The target is ribosome-binding factor A, a bacterial protein that helps the small ribosomal subunit mature. Its site has two parts: a set of strands and loops rich in charged side chains, and a helix that offers a run of hydrophobic ones. The binder is a minibinder of 63 residues, folded into two helices.

Target sequence: MDGYKRTDRLNELFREEIALLLQRKVKDPRVHDVTVTAVRTSPELDVAKVYVVVPGDAAARAAALEGLRHAAPFLRHELGRTLRLRRIPELRFEYDDVHERAMRIEQLLREIKASEADEAGERPATDADSTAPPLDEPRR

Starting binder sequence: SEEMEEKIEEDEYKIEMYTKLLKNLKKQIKKSGGKKQKILKREYKEYEKILESYKEKYRKRRQ

A model of the two together, with the target as the first chain:
Amino acid sequence: MDGYKRTDRLNELFREEIALLLQRKVKDPRVHDVTVTAVRTSPELDVAKVYVVVPGDAAARAAALEGLRHAAPFLRHELGRTLRLRRIPELRFEYDDVHERAMRIEQLLREIKASEADEAGERPATDADSTAPPLDEPRR
Amino acid sequence: SEEMEEKIEEDEYKIEMYTKLLKNLKKQIKKSGGKKQKILKREYKEYEKILESYKEKYRKRRQ
């Protein structure tokens, strides 16, 4: 696990620095709301895959990725100045589909929970489930 | 070879993340019923297929 932790430290350093640079030094409004969720850097420091998410629809995603691609040479240059690494990887931005799916699942669960509270009794609580009914408001 | 290492690292990332996603989703399916459960099971099946695809890619690249 020692190799894993050392790789994670480099990846986390890149994640933090790229996120900071995007916030403070990139004026392109398309990347203002971008969140850098992870970085995976090749062992030789040739390429760093930068995983991102952004709020909004497919158009917002496409615009953010285009803005990030446009900013990549600037970001690489700034990383070289800040981190003083022997080699500065090429930055390749990719939408973090797994993270987005995880966020979507959490949103669905919130929506379904709200809907079930409104619809009370839609769930087959007595036949398929041996537990007590859900306790929305146990204090009466 | 360096391209291969990058792809292996991506596979490891995806496997880790989809494994965590499926684990959480399975817990939510067990707590759910009706329409909610049907929706979550559909998502589970899709993501499970994706996870297995990455596992297969990972095995082949490590050979």

All structures and outcomes here come from computed predictions of the interface, not from measurements.

At the start, the binder's first helix crosses the target's strands, where its Tyr13 rests on the target's Ala38, Arg40 and Tyr51. It then follows the target's helix past Val98, Ala102 and Ile105. The binder's second helix meets that same target helix from Arg101 onward. Each mutant is made from the running best, initially the starting design, and is compared with it.

The Y58K mutant's predicted affinity probably stays level with the running best. Binder position 58 lies near the end of the second helix, and neither tyrosine nor lysine keeps up any contact with the target there. Exchanging an aromatic ring for a positive charge presumably matters little away from the interface. Tyr58 stays.

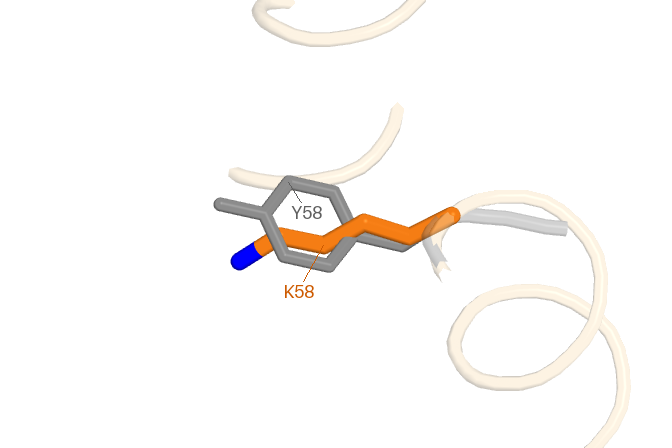
Close-up of Y58K, with the old binder laid onto the new pose, the old side chain gray and the new one orange; target residues, blue in close-ups, are too distant to be drawn here. Dashes in these pictures mark polar contacts in a single prediction; the description keeps to bonds found in a majority of the models.

With K14I, binding to the target drops, per the model. Lys14, on the binder's first helix, forms a salt bridge with the target's Asp97. Isoleucine has no charge to offer that partner, so the lost pairing is a plausible cause. The mutant cannot be placed reliably, however, and what Ile14 does instead is unknown. The edit is set aside.

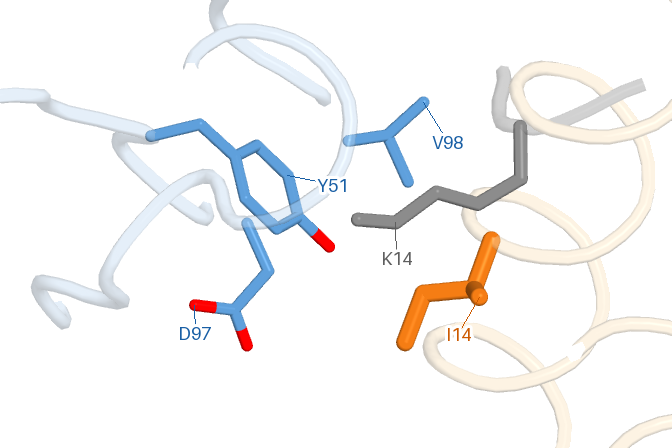
Close-up of K14I with the target's Tyr51, Asp97 and Val98.

In the prediction, K36L renders the binder stickier toward the target. Lys36, on the binder's second helix, lies against the target's Ile112 and forms a salt bridge with its Glu116. Leucine gives up the bridge but sits against both Leu109 and Ile112 of the target, while far away the binder's Glu2 picks up a contact with the target's Val47. Covering this hydrophobic face seems to be worth more than a charge pair that must compete with water. K36L is carried forward.

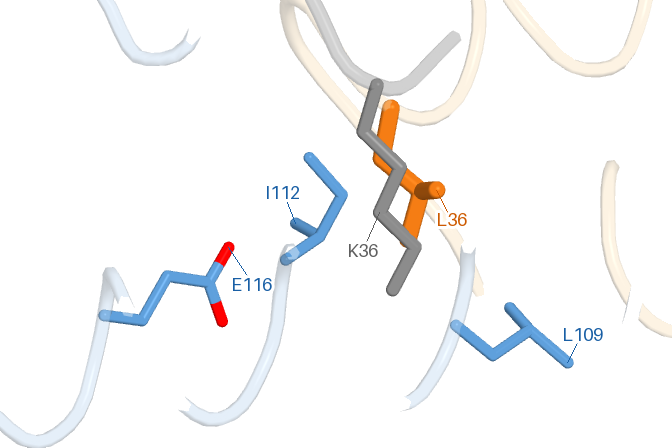
Close-up of K36L with the target's Leu109, Ile112 and Glu116.

Against the target, the M17Y mutant is predicted to perform far worse than the running best. Met17, midway along the binder's first helix, rests on the target's Val98. Methionine is slender and flexible, whereas tyrosine has a broad, rigid ring that may not fit the same space. That remains a guess, because the model finds no trustworthy arrangement for the mutant. Met17 is retained.

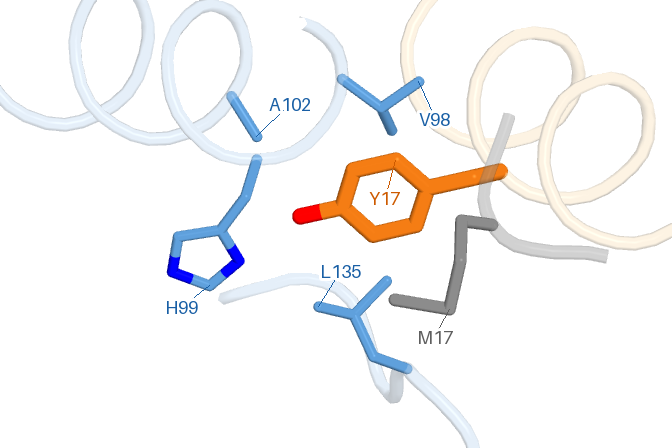
Close-up of M17Y with the target's Val98, His99, Ala102 and Leu135.

The E2Y mutant's computed affinity probably matches that of the running best. Glu2, at the tip of the binder's first helix, touches the target's Val47, and tyrosine reaches its Asp46 as well. Helix ends are often mobile, which may be why the broader contact brings no clear benefit. The edit is not kept.

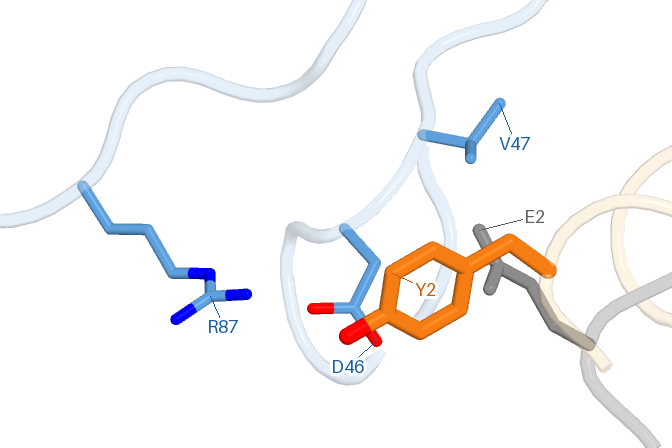
Close-up of E2Y with the target's Asp46, Val47 and Arg87.

With L40Q, modelled binding drops steeply. Leu40, on the binder's second helix, only grazes the target's Ile105 and Leu109. Glutamine does settle against Leu109, but the binder's Glu43 loses contact with the target's Ile105, and its Glu2 with the target's Val47. A polar amide is costly to bury among hydrocarbon side chains, and leucine may also help hold the binder's helices in register. A residue can therefore matter much more than its light contacts suggest. Leu40 stays.

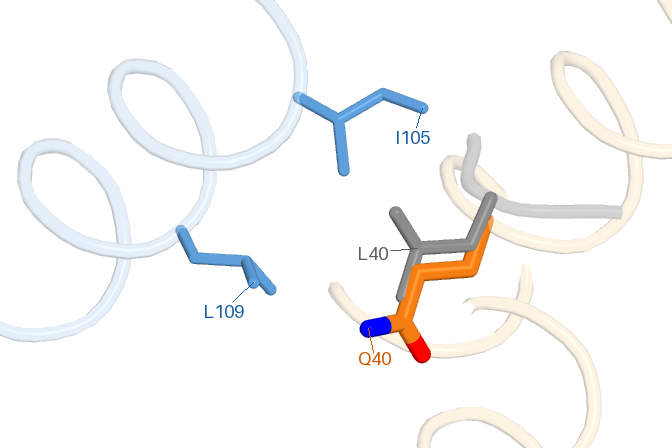
Close-up of L40Q with the target's Ile105 and Leu109.

E9V is predicted to make the binder far stickier toward the target. Glu9, on the binder's first helix, has no lasting partner on the target, whereas valine nestles against the target's Arg40, Ser42 and Lys49. Arginine and lysine are charged only at their tips, and their hydrocarbon stems can make a good seat for a small nonpolar group. Filling that seat apparently far outweighs the loss of the contact between the binder's Glu2 and the target's Val47. The running best now carries E9V/K36L.

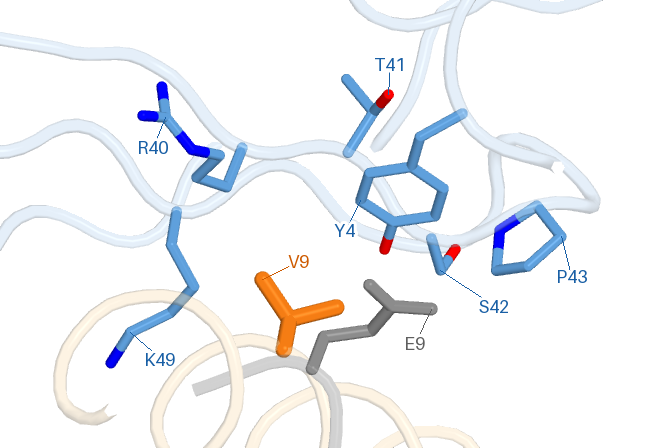
Close-up of E9V with the target's Tyr4, Arg40, Thr41, Ser42, Pro43 and Lys49.

The M17Q mutant performs on par with the running best in the model. Glutamine lies against the target's Val98 as methionine does, although the binder shifts on the target. Both side chains are unbranched and similar in length, which suggests that binder position 17 accepts some polarity if the shape is suitable. The running best is unchanged.

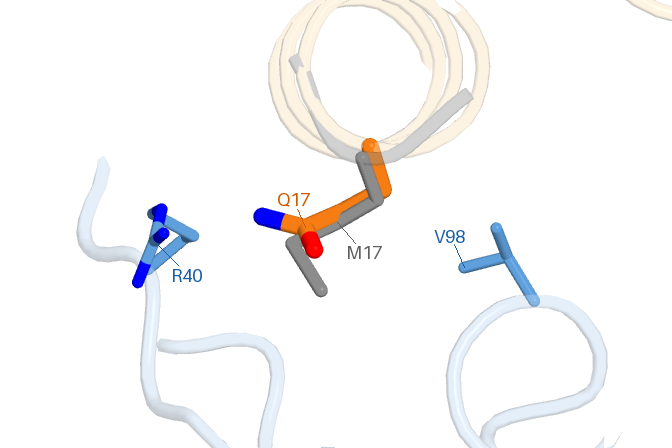
Close-up of M17Q with the target's Arg40 and Val98.

The M17A mutant's expected affinity probably stays level with the running best. Even alanine's lone methyl group reaches the target's Val98. The binder's helix seems to pass close to the target here, so the outer part of methionine may add little. The edit is not adopted.

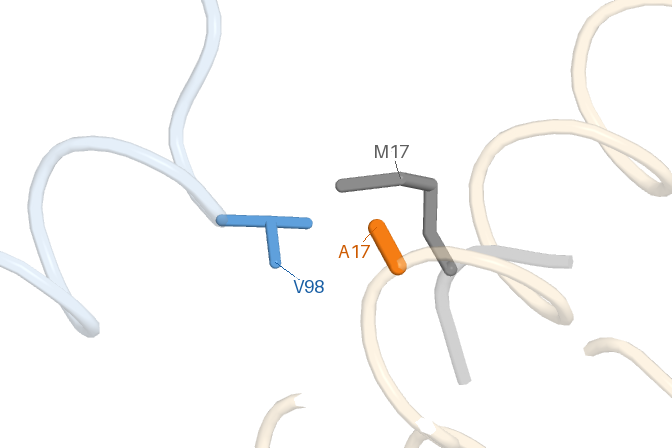
Close-up of M17A with the target's Val98.

With V9Q, binding to the target falls, according to the model. The binder's Val9 is seated on the target's Arg40, Ser42 and Lys49, while glutamine merely brushes Arg40, Thr41 and Ser42. The binder moves, and its Glu6 comes away from the target's Val47. Like the original glutamate, glutamine appears too long and polar to use this seat. Val9 is kept.

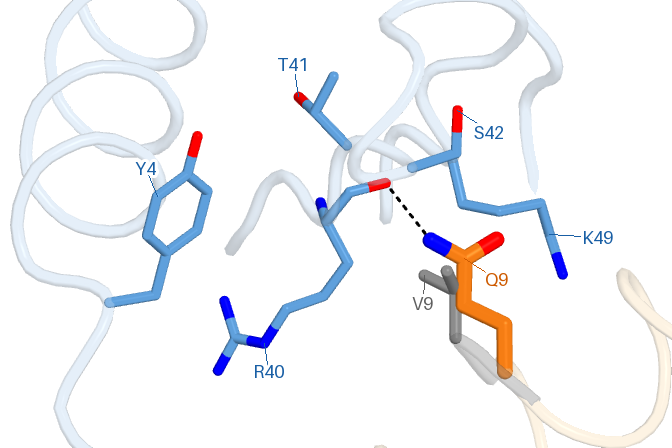
Close-up of V9Q with the target's Tyr4, Arg40, Thr41, Ser42 and Lys49.

In the prediction, E6K leaves the binder far less sticky toward the target. Glu6, on the binder's first helix, lies against the target's Val47, Lys49 and Arg92, forming salt bridges with the lysine and the arginine. The new lysine keeps the Val47 contact but brings a positive charge close to Arg92. The binder shifts, its Glu2 loses a salt bridge to that arginine, and its Val9 parts from the target's Lys49. Turning attraction into repulsion probably unsettles this whole end of the helix. Glu6 stays.

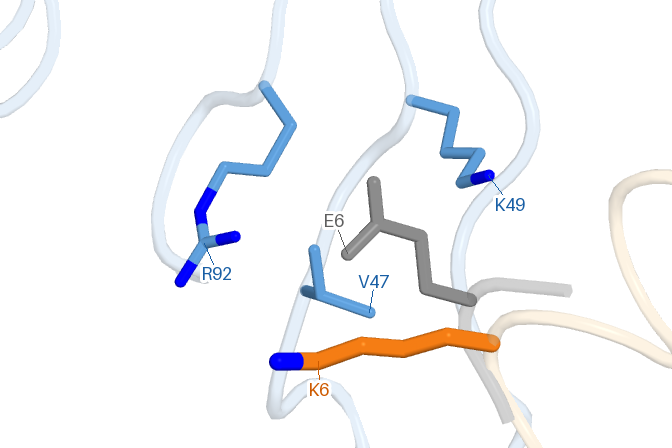
Close-up of E6K with the target's Val47, Lys49 and Arg92.

Against the target, the M17V mutant is computed to do about as well as the running best. Valine preserves the contact with the target's Val98. Methionine, glutamine, alanine and valine all serve at binder position 17, which points to bulk as tyrosine's likely problem, though tyrosine was tried before E9V was in place. Met17 remains.

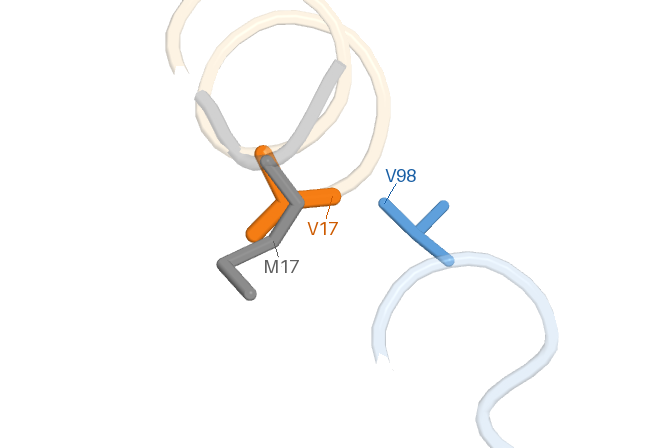
Close-up of M17V with the target's Val98.

The E10D mutant's predicted affinity probably rises above that of the running best. Glu10, on the binder's first helix, sits near the like charge of the target's Glu94 and has no favorable target contact in the running best. Aspartate, shorter by a methylene group, is still near Glu94, but it lies against the target's Lys49 and hydrogen bonds to its Tyr51. The shorter reach seems to place the same charge more usefully, even though the binder's Lys14 loses its salt bridge to the target's Asp97. The running best becomes E9V/E10D/K36L.

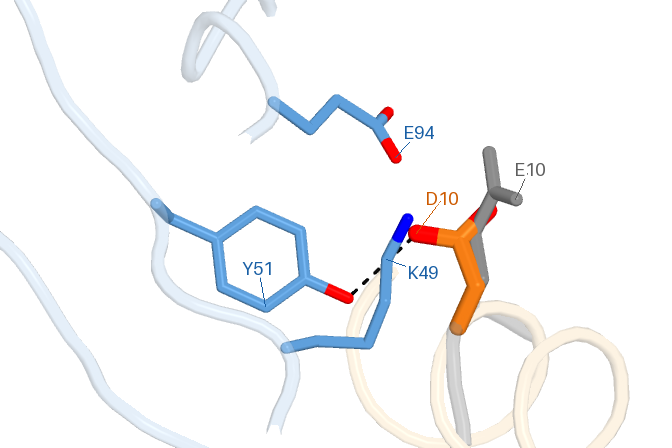
Close-up of E10D with the target's Lys49, Tyr51 and Glu94.

With V9W, computed binding drops sharply. Tryptophan touches the target's Arg40, Ser42 and Lys49, as valine does, and adds Thr41, but contacts change along the binder's first helix. Its Glu2 loses the salt bridge to the target's Arg92, and its Asn24 loses a hydrogen bond to the target's Glu106. The binder's Lys14 switches from the target's Glu94 to Asp97, which also gains a hydrogen bond from the binder's Tyr18. The large ring may fit only by nudging the helix out of its preferred position. Val9 stays.

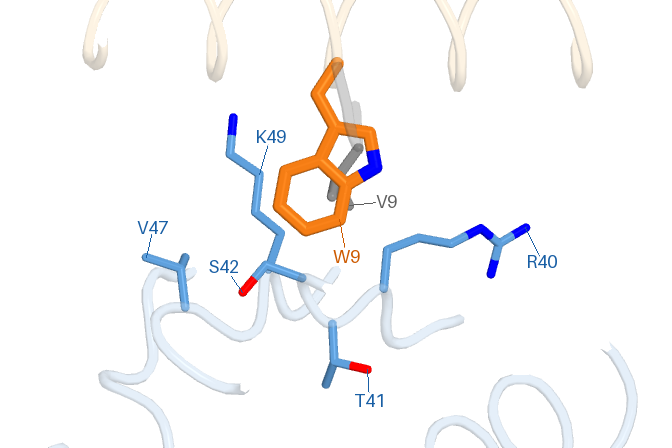
Close-up of V9W with the target's Arg40, Thr41, Ser42, Val47 and Lys49.

As modelled, E5K makes the binder neither more nor less sticky toward the target. Glu5, on the binder's first helix, touches the target's Ser42 and sits near the like charge of its Asp46. Lysine lies against Asp46 and forms salt bridges with it and the target's Glu44, while the binder's Leu36 loses contact with the target's Leu108. The gain and loss may cancel, or charge pairs on this loop may simply be worth little. The edit is not carried forward.

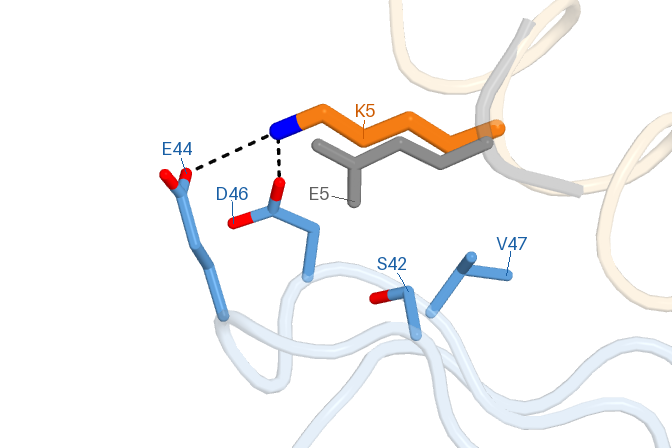
Close-up of E5K with the target's Ser42, Glu44, Asp46 and Val47.

The I39V mutant is predicted to perform on par with the running best. Ile39, on the binder's second helix, only skims the target's Leu108, and valine does the same. Removing a methyl group while keeping the side chain hydrophobic presumably changes little at this margin. Ile39 stays.

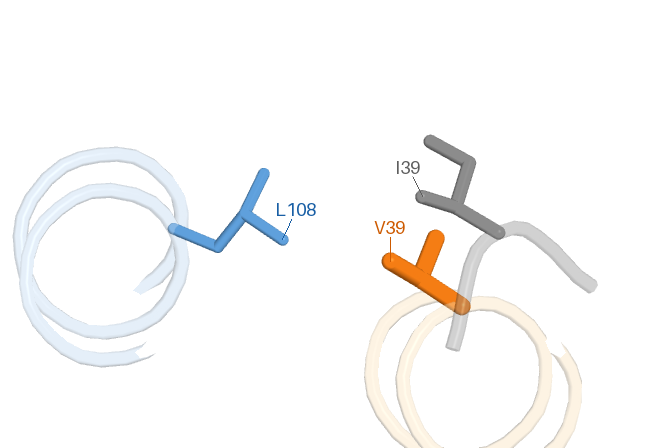
Close-up of I39V with the target's Leu108.

The best design of the series is E9V/E10D/K36L. It is predicted to bind far better than the starting design, and its interface is modelled with confidence.

Final binder sequence: SEEMEEKIVDDEYKIEMYTKLLKNLKKQIKKSGGKLQKILKREYKEYEKILESYKEKYRKRRQ

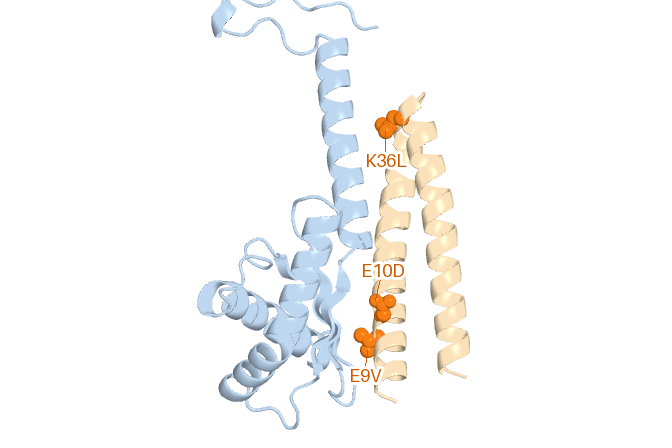
The whole final complex, with the target pale blue, the binder pale orange and the side chains changed by E9V/E10D/K36L as orange spheres.

Over the target's strands, the predictions favor a close match of charge and size. Binder position 6 calls for an acid to pair with the target's Lys49 and Arg92. Position 9 does best with a compact hydrophobic side chain, valine among those tried, against the target's Arg40, Ser42 and Lys49. At position 10, aspartate is preferred to glutamate and hydrogen bonds to the target's Tyr51. At position 14, lysine, within reach of the target's Glu94 or Asp97, is preferred to isoleucine.

Along the target's helix, the predictions favor leucine at binder positions 36 and 40, facing the hydrophobic stretch from Ile105 to Ile112. The final model also has the binder's Tyr13 on the strands, its Tyr18, Leu21, Leu25 and Tyr47 against the target's helix, and its Glu16, Glu43 and Glu46 paired with target arginines, though no mutant tests these. Binder positions 2, 5, 39 and 58 tolerate the edits tried, and position 17 accepts small or flexible side chains. What the predictions advise against is a positive charge at position 6, a long polar side chain at 9, a large aromatic ring at 9 or 17, and a polar replacement for the binder's Leu40.